# A helical minibinder against an integrase SAM-like domain

Our target is an integrase SAM-like N-terminal domain-containing protein from Oscillospiraceae: MAIPELQEEFAQYLTANYNYSHPRHMASEVFYSYRHDIGIPFEEIFRSDTSMEHAKELLIQYFERIGRKSPKGHAQVHYNDWIRFKEFLEHKSSR

Our starting point is a minibinder of 76 residues: MIRAFIEALKSASDDELDDVMDEFAEDFMSEFPDPKFEEFGRFLIDYHEFLSSKLDNYEVKQAIIKALEAFEEALQ

Here is the predicted structure of the unmutated complex.
């Protein structure tokens, strides 16, 4: 399935299951934010809980390197988005 | 946890602001995975960075404390 179609499905999942104010923006962040800045493939992030923890650590290091305020907080934002996307993938594969 | 965050900010020197924010921001986001808490946590992280480009650390600290107090009040 193409990335734009998967992104739309994820946005619909978020809308149906949660009360986020901006589910389309949240969905777009998963596909386009920071994965290229930490040197691992997008699909590798979601392989396991351990893979997501490792990706979060790399993202913390990236934010520290570029001087963002609250590097751990910024990384946690993306980690929470990754958790929701992994839930979506599991939900999608069970159907 | 909001109260603990507020008290830590009040106790911190102005030079300690960034460390206190980073310590609590990660914990705040991970302990309150509710969309309301997640979205407020995202706001605070962005607000801290935005204000830091405009204001000194004392002013930033006071603004963050006021935002946290308003959020705490709104929950009660």
């Amino acid at each position: 399935m193409a990335i734009p179609e998967l992104q739309e499905e994820f946005a619909q999942y978020l809308t149906a299951n949660y009360n986020y104010s901006h589910p389309r923006h949240m969905a777009s962040e998963v596909f386009y934010s920071y994965r290229h800045d930490i040197g691992i493939p997008f699909e590798e992030i979601f392989r396991s809980d351990t893979s997501m923890e490792h990706a979060k650590e790399l993202l913390i290091q990236y934010f520290e390197r570029i001087g963002r305020k609250s590097p751990k907080g910024h990384a946690q934002v993306h980690y929470n988005d990754w958790i929701r996307f992994k839930e979506f993938l599991e939900h999608k594969s069970s159907r | 946890m909001i109260r603990a965050f507020i008290e830590a900010l009040k106790s911190a020197s102005d030079d300690e602001l960034d460390d206190v924010m980073d310590e609590f921001a990660e914990d705040f986001m991970s302990e309150f995975p509710d969309p309301k808490f997640e979205e407020f946590g995202r706001f605070l992280i962005d607000y801290h960075e935005f204000l830091s480009s405009k204001l000194d650390n004392y002013e930033v600290k006071q603004a963050i404390i006021k935002a946290l107090e308003a959020f705490e009040e709104a929950l009660q």

Nothing here comes from the bench: structures and effects on binding alike are computed predictions.

Let's look at the site. At one end, a target loop presents Arg68, Lys69 and Ser70. It leads into a helix carrying Lys72, Gly73, His74, Gln76, Val77, Asn80 and Arg84, with Lys56 nearby. At the other end, a second target loop offers Tyr20 and Ser21. The binder covers this surface with its helices 2 and 3 and the loop between them.

Each design makes replacements in the parent sequence, meaning the best binder so far, and is compared with it.

## The acidic side chains

We begin with D22W, A25H and E39V against the parent sequence: a large predicted binding advantage to the parent. The variant has no reliable docked position, so we can only ask what it gives up. Binder Asp22 hydrogen-bonds to the backbone of target Lys72 and Gly73, and binder Glu39 to target Ser21. Neither tryptophan nor valine can accept those bonds with its side chain, although histidine crowding target Gly73 could also contribute.

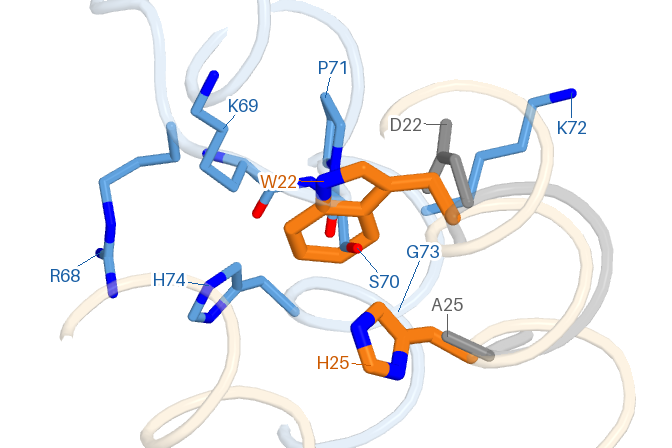
D22W and A25H, laid onto the parent's pose near target Ser70, Lys72 and Gly73, with old side chains gray, new ones orange and target residues blue. Throughout, dashed lines are the polar contacts of just the one model drawn; the description keeps to bonds found in a majority of the models.

It would seem that D18W, E26N and H48Y leave predicted affinity far lower. Again, the model cannot place the binder with confidence. In the parent, Asp18 and Glu26 form salt bridges with target Lys69 and Lys56, and His48 rests against that same Lys69. Lost charge pairing or added bulk might be responsible.

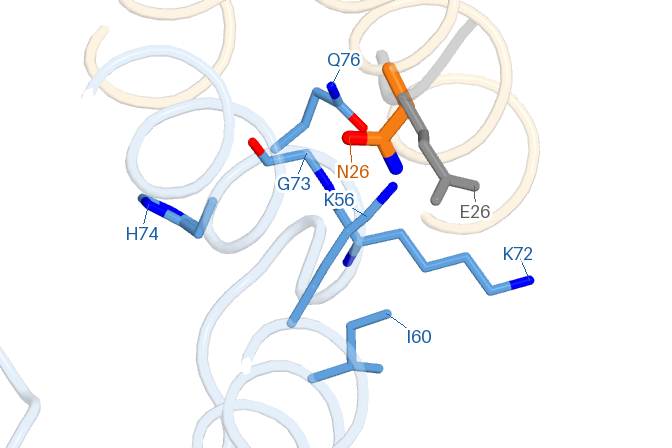
E26N, overlaid on the parent's pose beside target Lys56, Lys72 and Gln76.

## Around the connecting loop

Here's the takeaway for S30K, P33R and E73K: predicted binding improves. Binder Lys30 lies against target Gln76 as serine does, despite bringing a positive charge near target Lys56. Binder Arg33 keeps proline's backbone hydrogen bond to target Arg84, and binder position 73, in helix 4, stays off the interface. The contacts don't explain the gain, but all three replacements join the parent sequence.

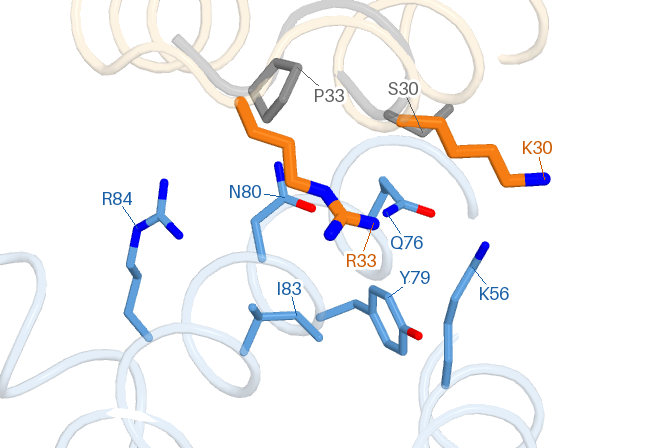
P33R and S30K, with target Lys56, Gln76, Asn80 and Arg84.

I'd call R33Y, I45N and E49D a loser for predicted binding. Yet binder Tyr33 adds packing against target Asn80 and Ile83, Asn45 hydrogen-bonds to the backbone of target Gly73, and Asp49 retains the salt bridge to target Arg68. Elsewhere, binder Arg42 loses its pairing with target Glu29. That loss, or the cost of shielding a polar asparagine from water, may outweigh the additions.

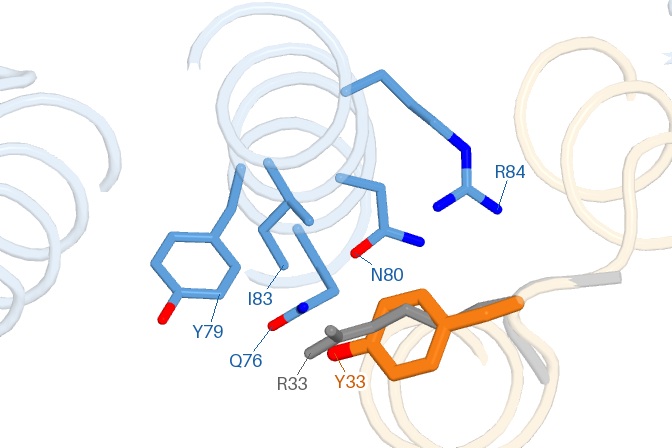
R33Y, shown with target Asn80, Ile83 and Arg84.

When D22T and K30N are applied, the modelled interaction should weaken. Binder Thr22 still touches target Lys72 but loses aspartate's hydrogen bonds to the backbone there. These sit at the start of a target helix, where exposed amide groups suit a carboxylate, so I suspect this loss matters. However, binder Asn30 also only grazes target Gln76, where lysine rests against it.

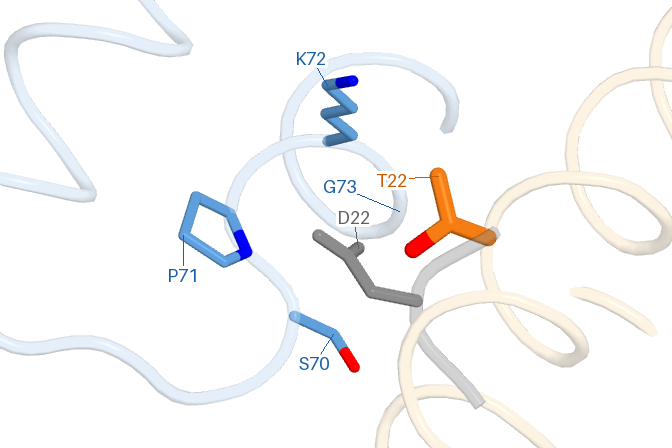
D22T, beside target Ser70, Pro71, Lys72 and Gly73.

Now K30Y, R33W and S52W versus the parent sequence: the predicted advantage goes to the parent, by a wide margin. No dependable pose emerges. Large rings replace binder side chains near target Gln76, Arg84 and Lys69, and they may simply not fit, though we can't single one out.

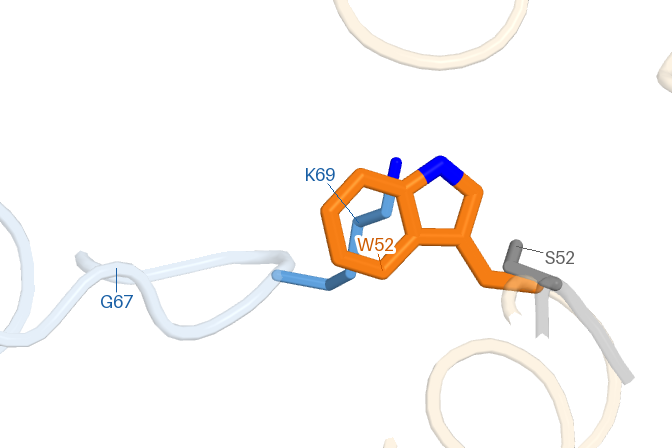
S52W, superimposed on the parent's pose near target Gly67 and Lys69.

## Helix 2 and its surroundings

It would seem that M29L leaves predicted affinity higher. With just one replacement, we can assign the credit. Binder Leu29 keeps methionine's contact with target Gln76 and its backbone hydrogen bond to target Asn80, while losing contact with target Val77. Perhaps the less flexible leucine pays a smaller price for settling into place. We carry it forward.

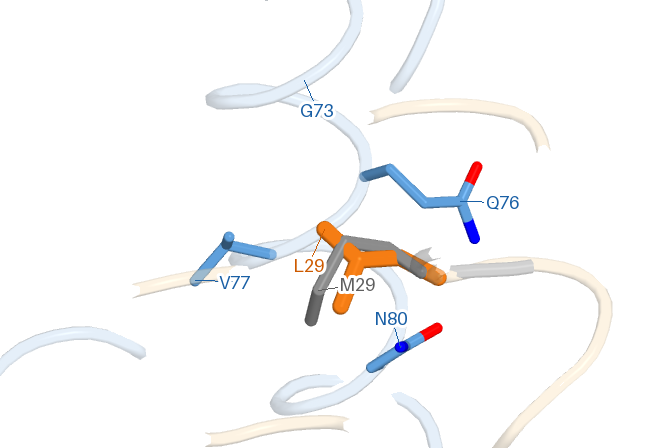
M29L, among target Gly73, Gln76, Val77 and Asn80.

The takeaway for A25L, F50Y and I64L is that computed binding improves. Binder Leu25 brushes target Ser70 as well as Gly73, while positions 50 and 64 make no lasting contact. Farther off, binder Arg33 settles against target Asn80, and binder Glu38 trades its hydrogen bond with that asparagine for a salt bridge to target Arg84. The benefit could be indirect, and all three are kept.

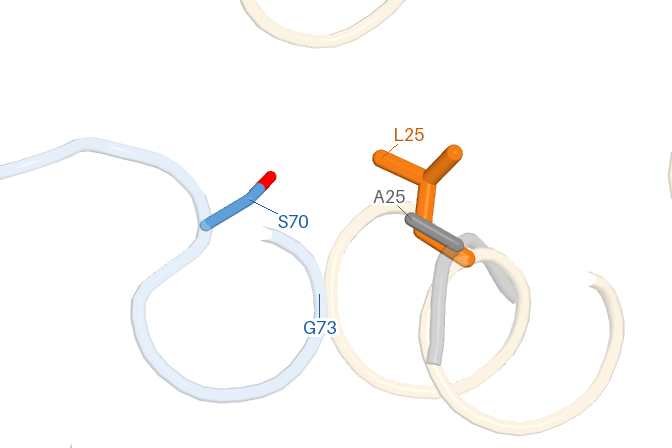
A25L, facing target Ser70 and Gly73.

I'd call M21R, D22N and E38K a heavy loser for predicted binding. The model finds no convincing arrangement. Binder Asp22 loses its charge at the start of the target helix, and binder Glu38, which pairs with target Arg84, has its charge reversed. All three replacements make the binder more positive, plausibly a poor match for the target's nearby lysines and arginines.

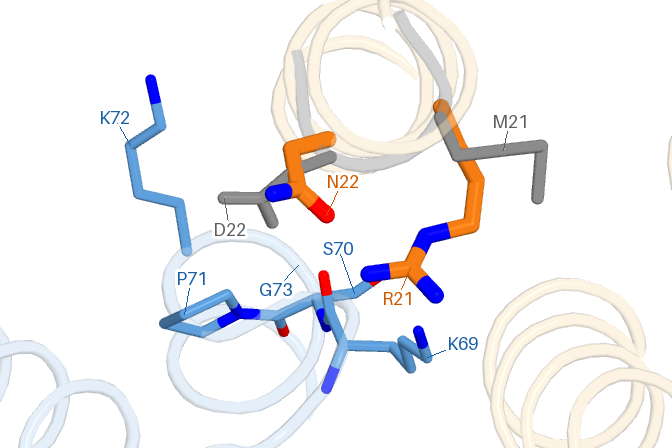
D22N and M21R, placed on the parent's pose near target Lys69, Ser70 and Lys72.

With D19E and M21H applied, the predicted interaction should strengthen. Binder position 19 stays clear of the target, and His21 only skims target Ser70, as methionine does. Binder Leu25 now packs against target Gly73 and Glu26 against target Gln76, while Glu38 loses its salt bridge. A subtle reseating of helix 2 may be the reason. Both replacements enter the parent sequence.

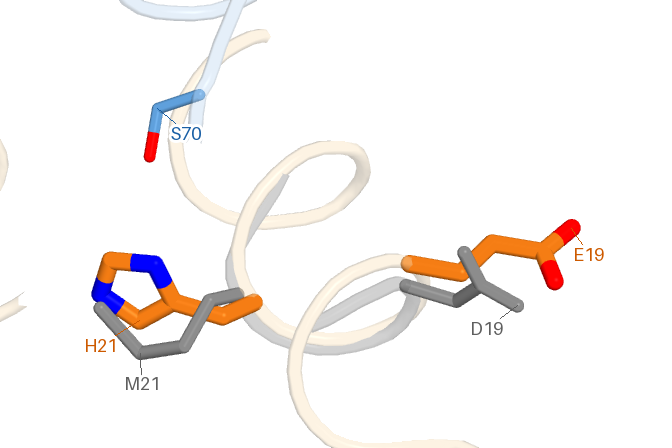
M21H and D19E, with target Ser70.

Next, E26Y, L29F and E49D against the parent sequence: predicted advantage to the parent. Binder Tyr26 turns the salt bridge with target Lys56 into a hydrogen bond, Phe29 reaches target Val77, and Asp49 still pairs with target Arg68. But binder Leu25 comes away from target Gly73, and binder Glu38 approaches the like-charged target Asp81. The rings may be disturbing the fit around them.

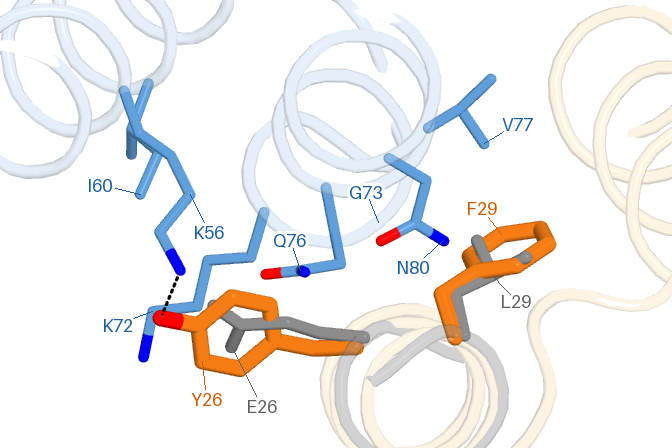
E26Y and L29F, with target Lys56, Lys72, Gln76 and Val77.

## Helix 4

It would seem that Y58R leaves predicted affinity about where it was. Neither tyrosine nor arginine at this binder position engages the target, which fits the result. We keep the parent's tyrosine.

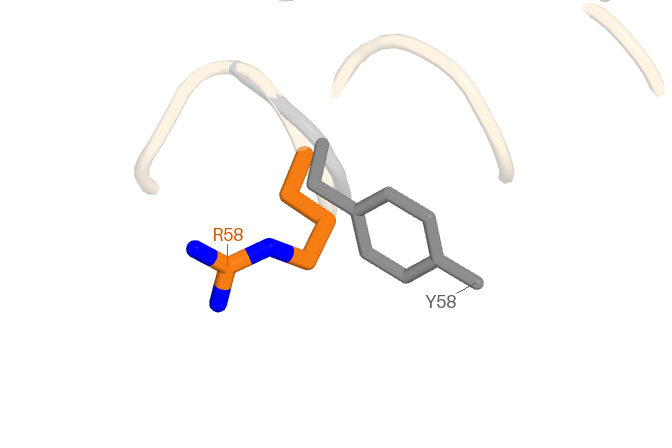
Y58R, with no target residue close enough to be drawn.

## Across helices 2 and 3

Here's the takeaway for L29S, E39Y and I45E: predicted binding deteriorates sharply. Binder Ser29 adds a hydrogen bond to target Asn80, but Tyr39 loses glutamate's whole hold on target Tyr20 and Ser21. Binder Glu45 pairs with target Arg68 while coming close to the negative target Glu29. The pose shifts, and binder Glu26 parts from target Lys56. The new polar contacts apparently cannot make up for the disruption.

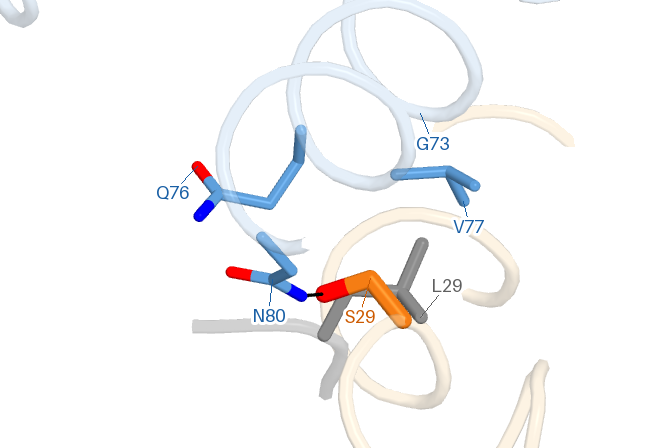
L29S, near target Gln76, Val77 and Asn80.

I'd call P35T, E38R and E49I a big loser for modelled binding. Binder Arg38 forms attractive-looking salt bridges with target Glu29 and Asp81, but gives up the hydrogen bond to target Tyr20. Binder Thr35 loses proline's contact with target Asn19. Binder Ile49 can neither pair with target Arg68 nor bond to the backbone of target Lys69. Loosening both ends of helix 3 probably costs more than the arginine returns.

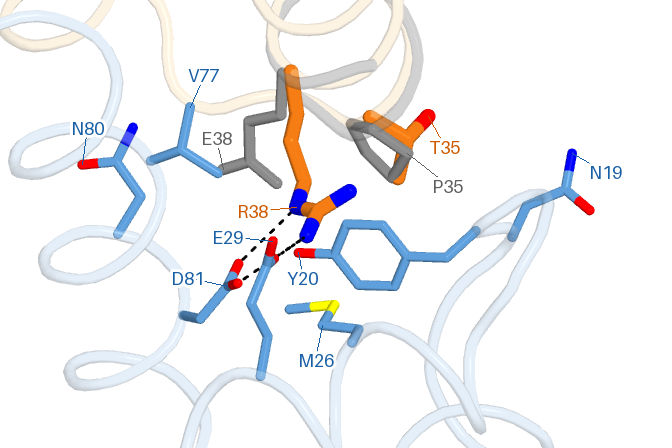
E38R and P35T, with target Asn19, Tyr20, Glu29 and Asp81.

When L25K is applied, the predicted interaction should weaken greatly. Lysine gains a hydrogen bond to target Ser70, but leucine's packing against target Gly73 disappears, and so does that of binder Leu29. Glycine leaves an exposed patch of helix that a nonpolar side chain can cover. My inference is that a charged group suits this spot poorly, especially with target lysines nearby.

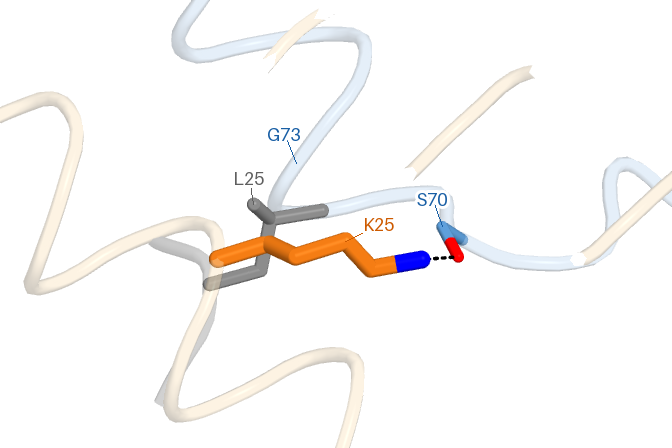
L25K, beside target Ser70 and Gly73.

Take F24Q, E26A and I45V versus the parent sequence: the predicted advantage goes to the variant. Binder Ala26 gives up the salt bridge to target Lys56 but still touches target Lys72. Binder Val45 keeps isoleucine's contact with target His74, and position 24 stays off the interface. Meanwhile, binder Glu38 regains target Asn80 and Arg84, and binder Arg42 meets target Val77. Smaller side chains may let the helices sit better, though no replacement is tested alone. This becomes the parent sequence.

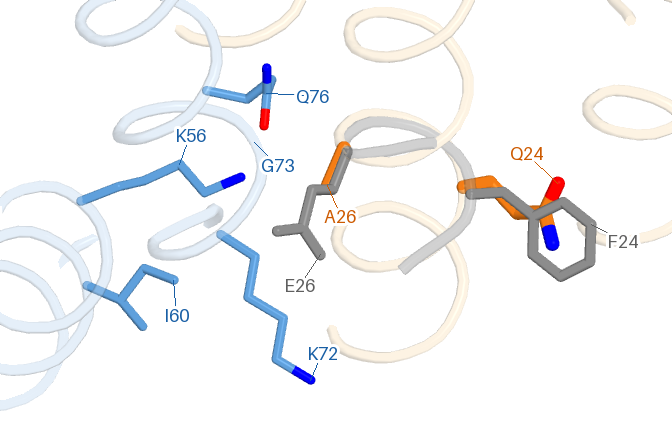
E26A and F24Q, with target Lys56, Lys72 and Gln76.

It would seem that E39F leaves predicted affinity much lower. Phenylalanine lies against target Ser21 and His22, but cannot reproduce glutamate's hydrogen bonds to the serine's side chain and backbone. Binder Glu38 also loses its bond to target Tyr20, and binder Arg33 its backbone bond to target Arg84. This suggests that Glu39 steadies that whole end of the interface.

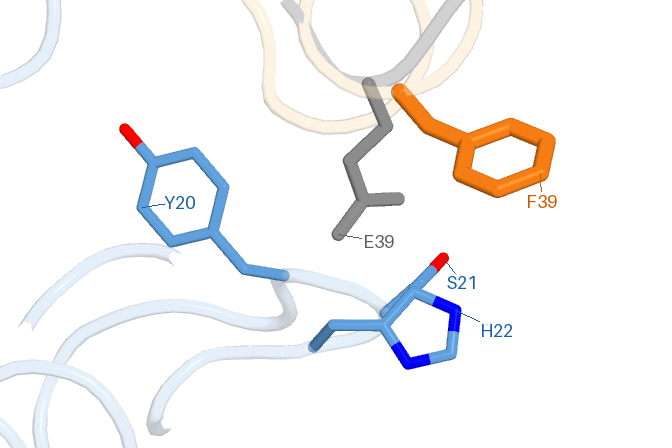
E39F, next to target Tyr20, Ser21 and His22.

## The whole interface

The best design is the one that adds F24Q, E26A and I45V: MIRAFIEALKSASDDELDEVHDEQLADFLKEFRDPKFEEFGRFLVDYHEYLSSKLDNYEVKQALIKALEAFEKALQ

It also carries S30K, P33R, E73K, M29L, A25L, F50Y, I64L, D19E and M21H. Its interface is modelled with confidence, and its predicted binding is far better than the starting design's.

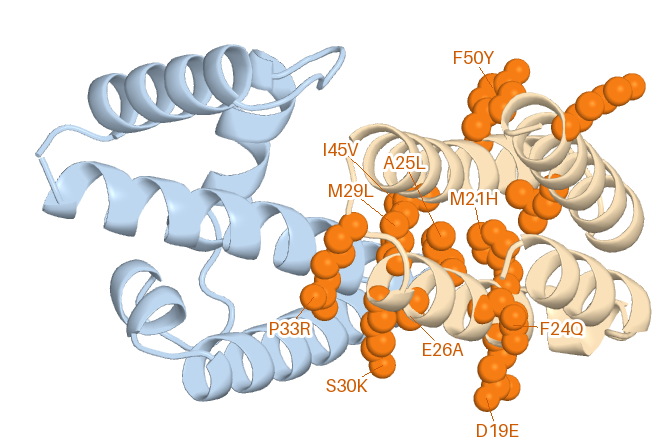
The final complex, with the target pale blue, the binder pale orange and side chains that differ from the start as orange spheres.

So what does this target want? The predictions favor acidic side chains at each end of the site. Binder Glu39, bonded to target Ser21, has the most direct evidence. Binder Asp22 caps the target helix at Lys72 and Gly73, Glu38 engages target Tyr20 and Arg84, and Asp18 and Glu49 hold target Lys69. Designs replacing any of these fare worse, though always with other changes alongside.

In between, the predictions favor modest nonpolar side chains: binder Leu25 over target Gly73, Leu29 against target Gln76 and Val77, and Val45 against target His74. Alanine serves at binder position 26, so the salt bridge to target Lys56 appears dispensable. The binder's Arg42 pairs with target Asp81, its Arg33 reaches target Asn80 and Arg84, and its Pro35 rests on the loop around target Tyr20.

They argue against lysine at binder position 25, against swapping the acidic anchors for hydrophobic or positive groups, and, less directly, against adding large aromatic rings at the interface. Above all, they warn against trading a well-placed contact for a new hydrogen bond or salt bridge without checking what happens to its neighbors.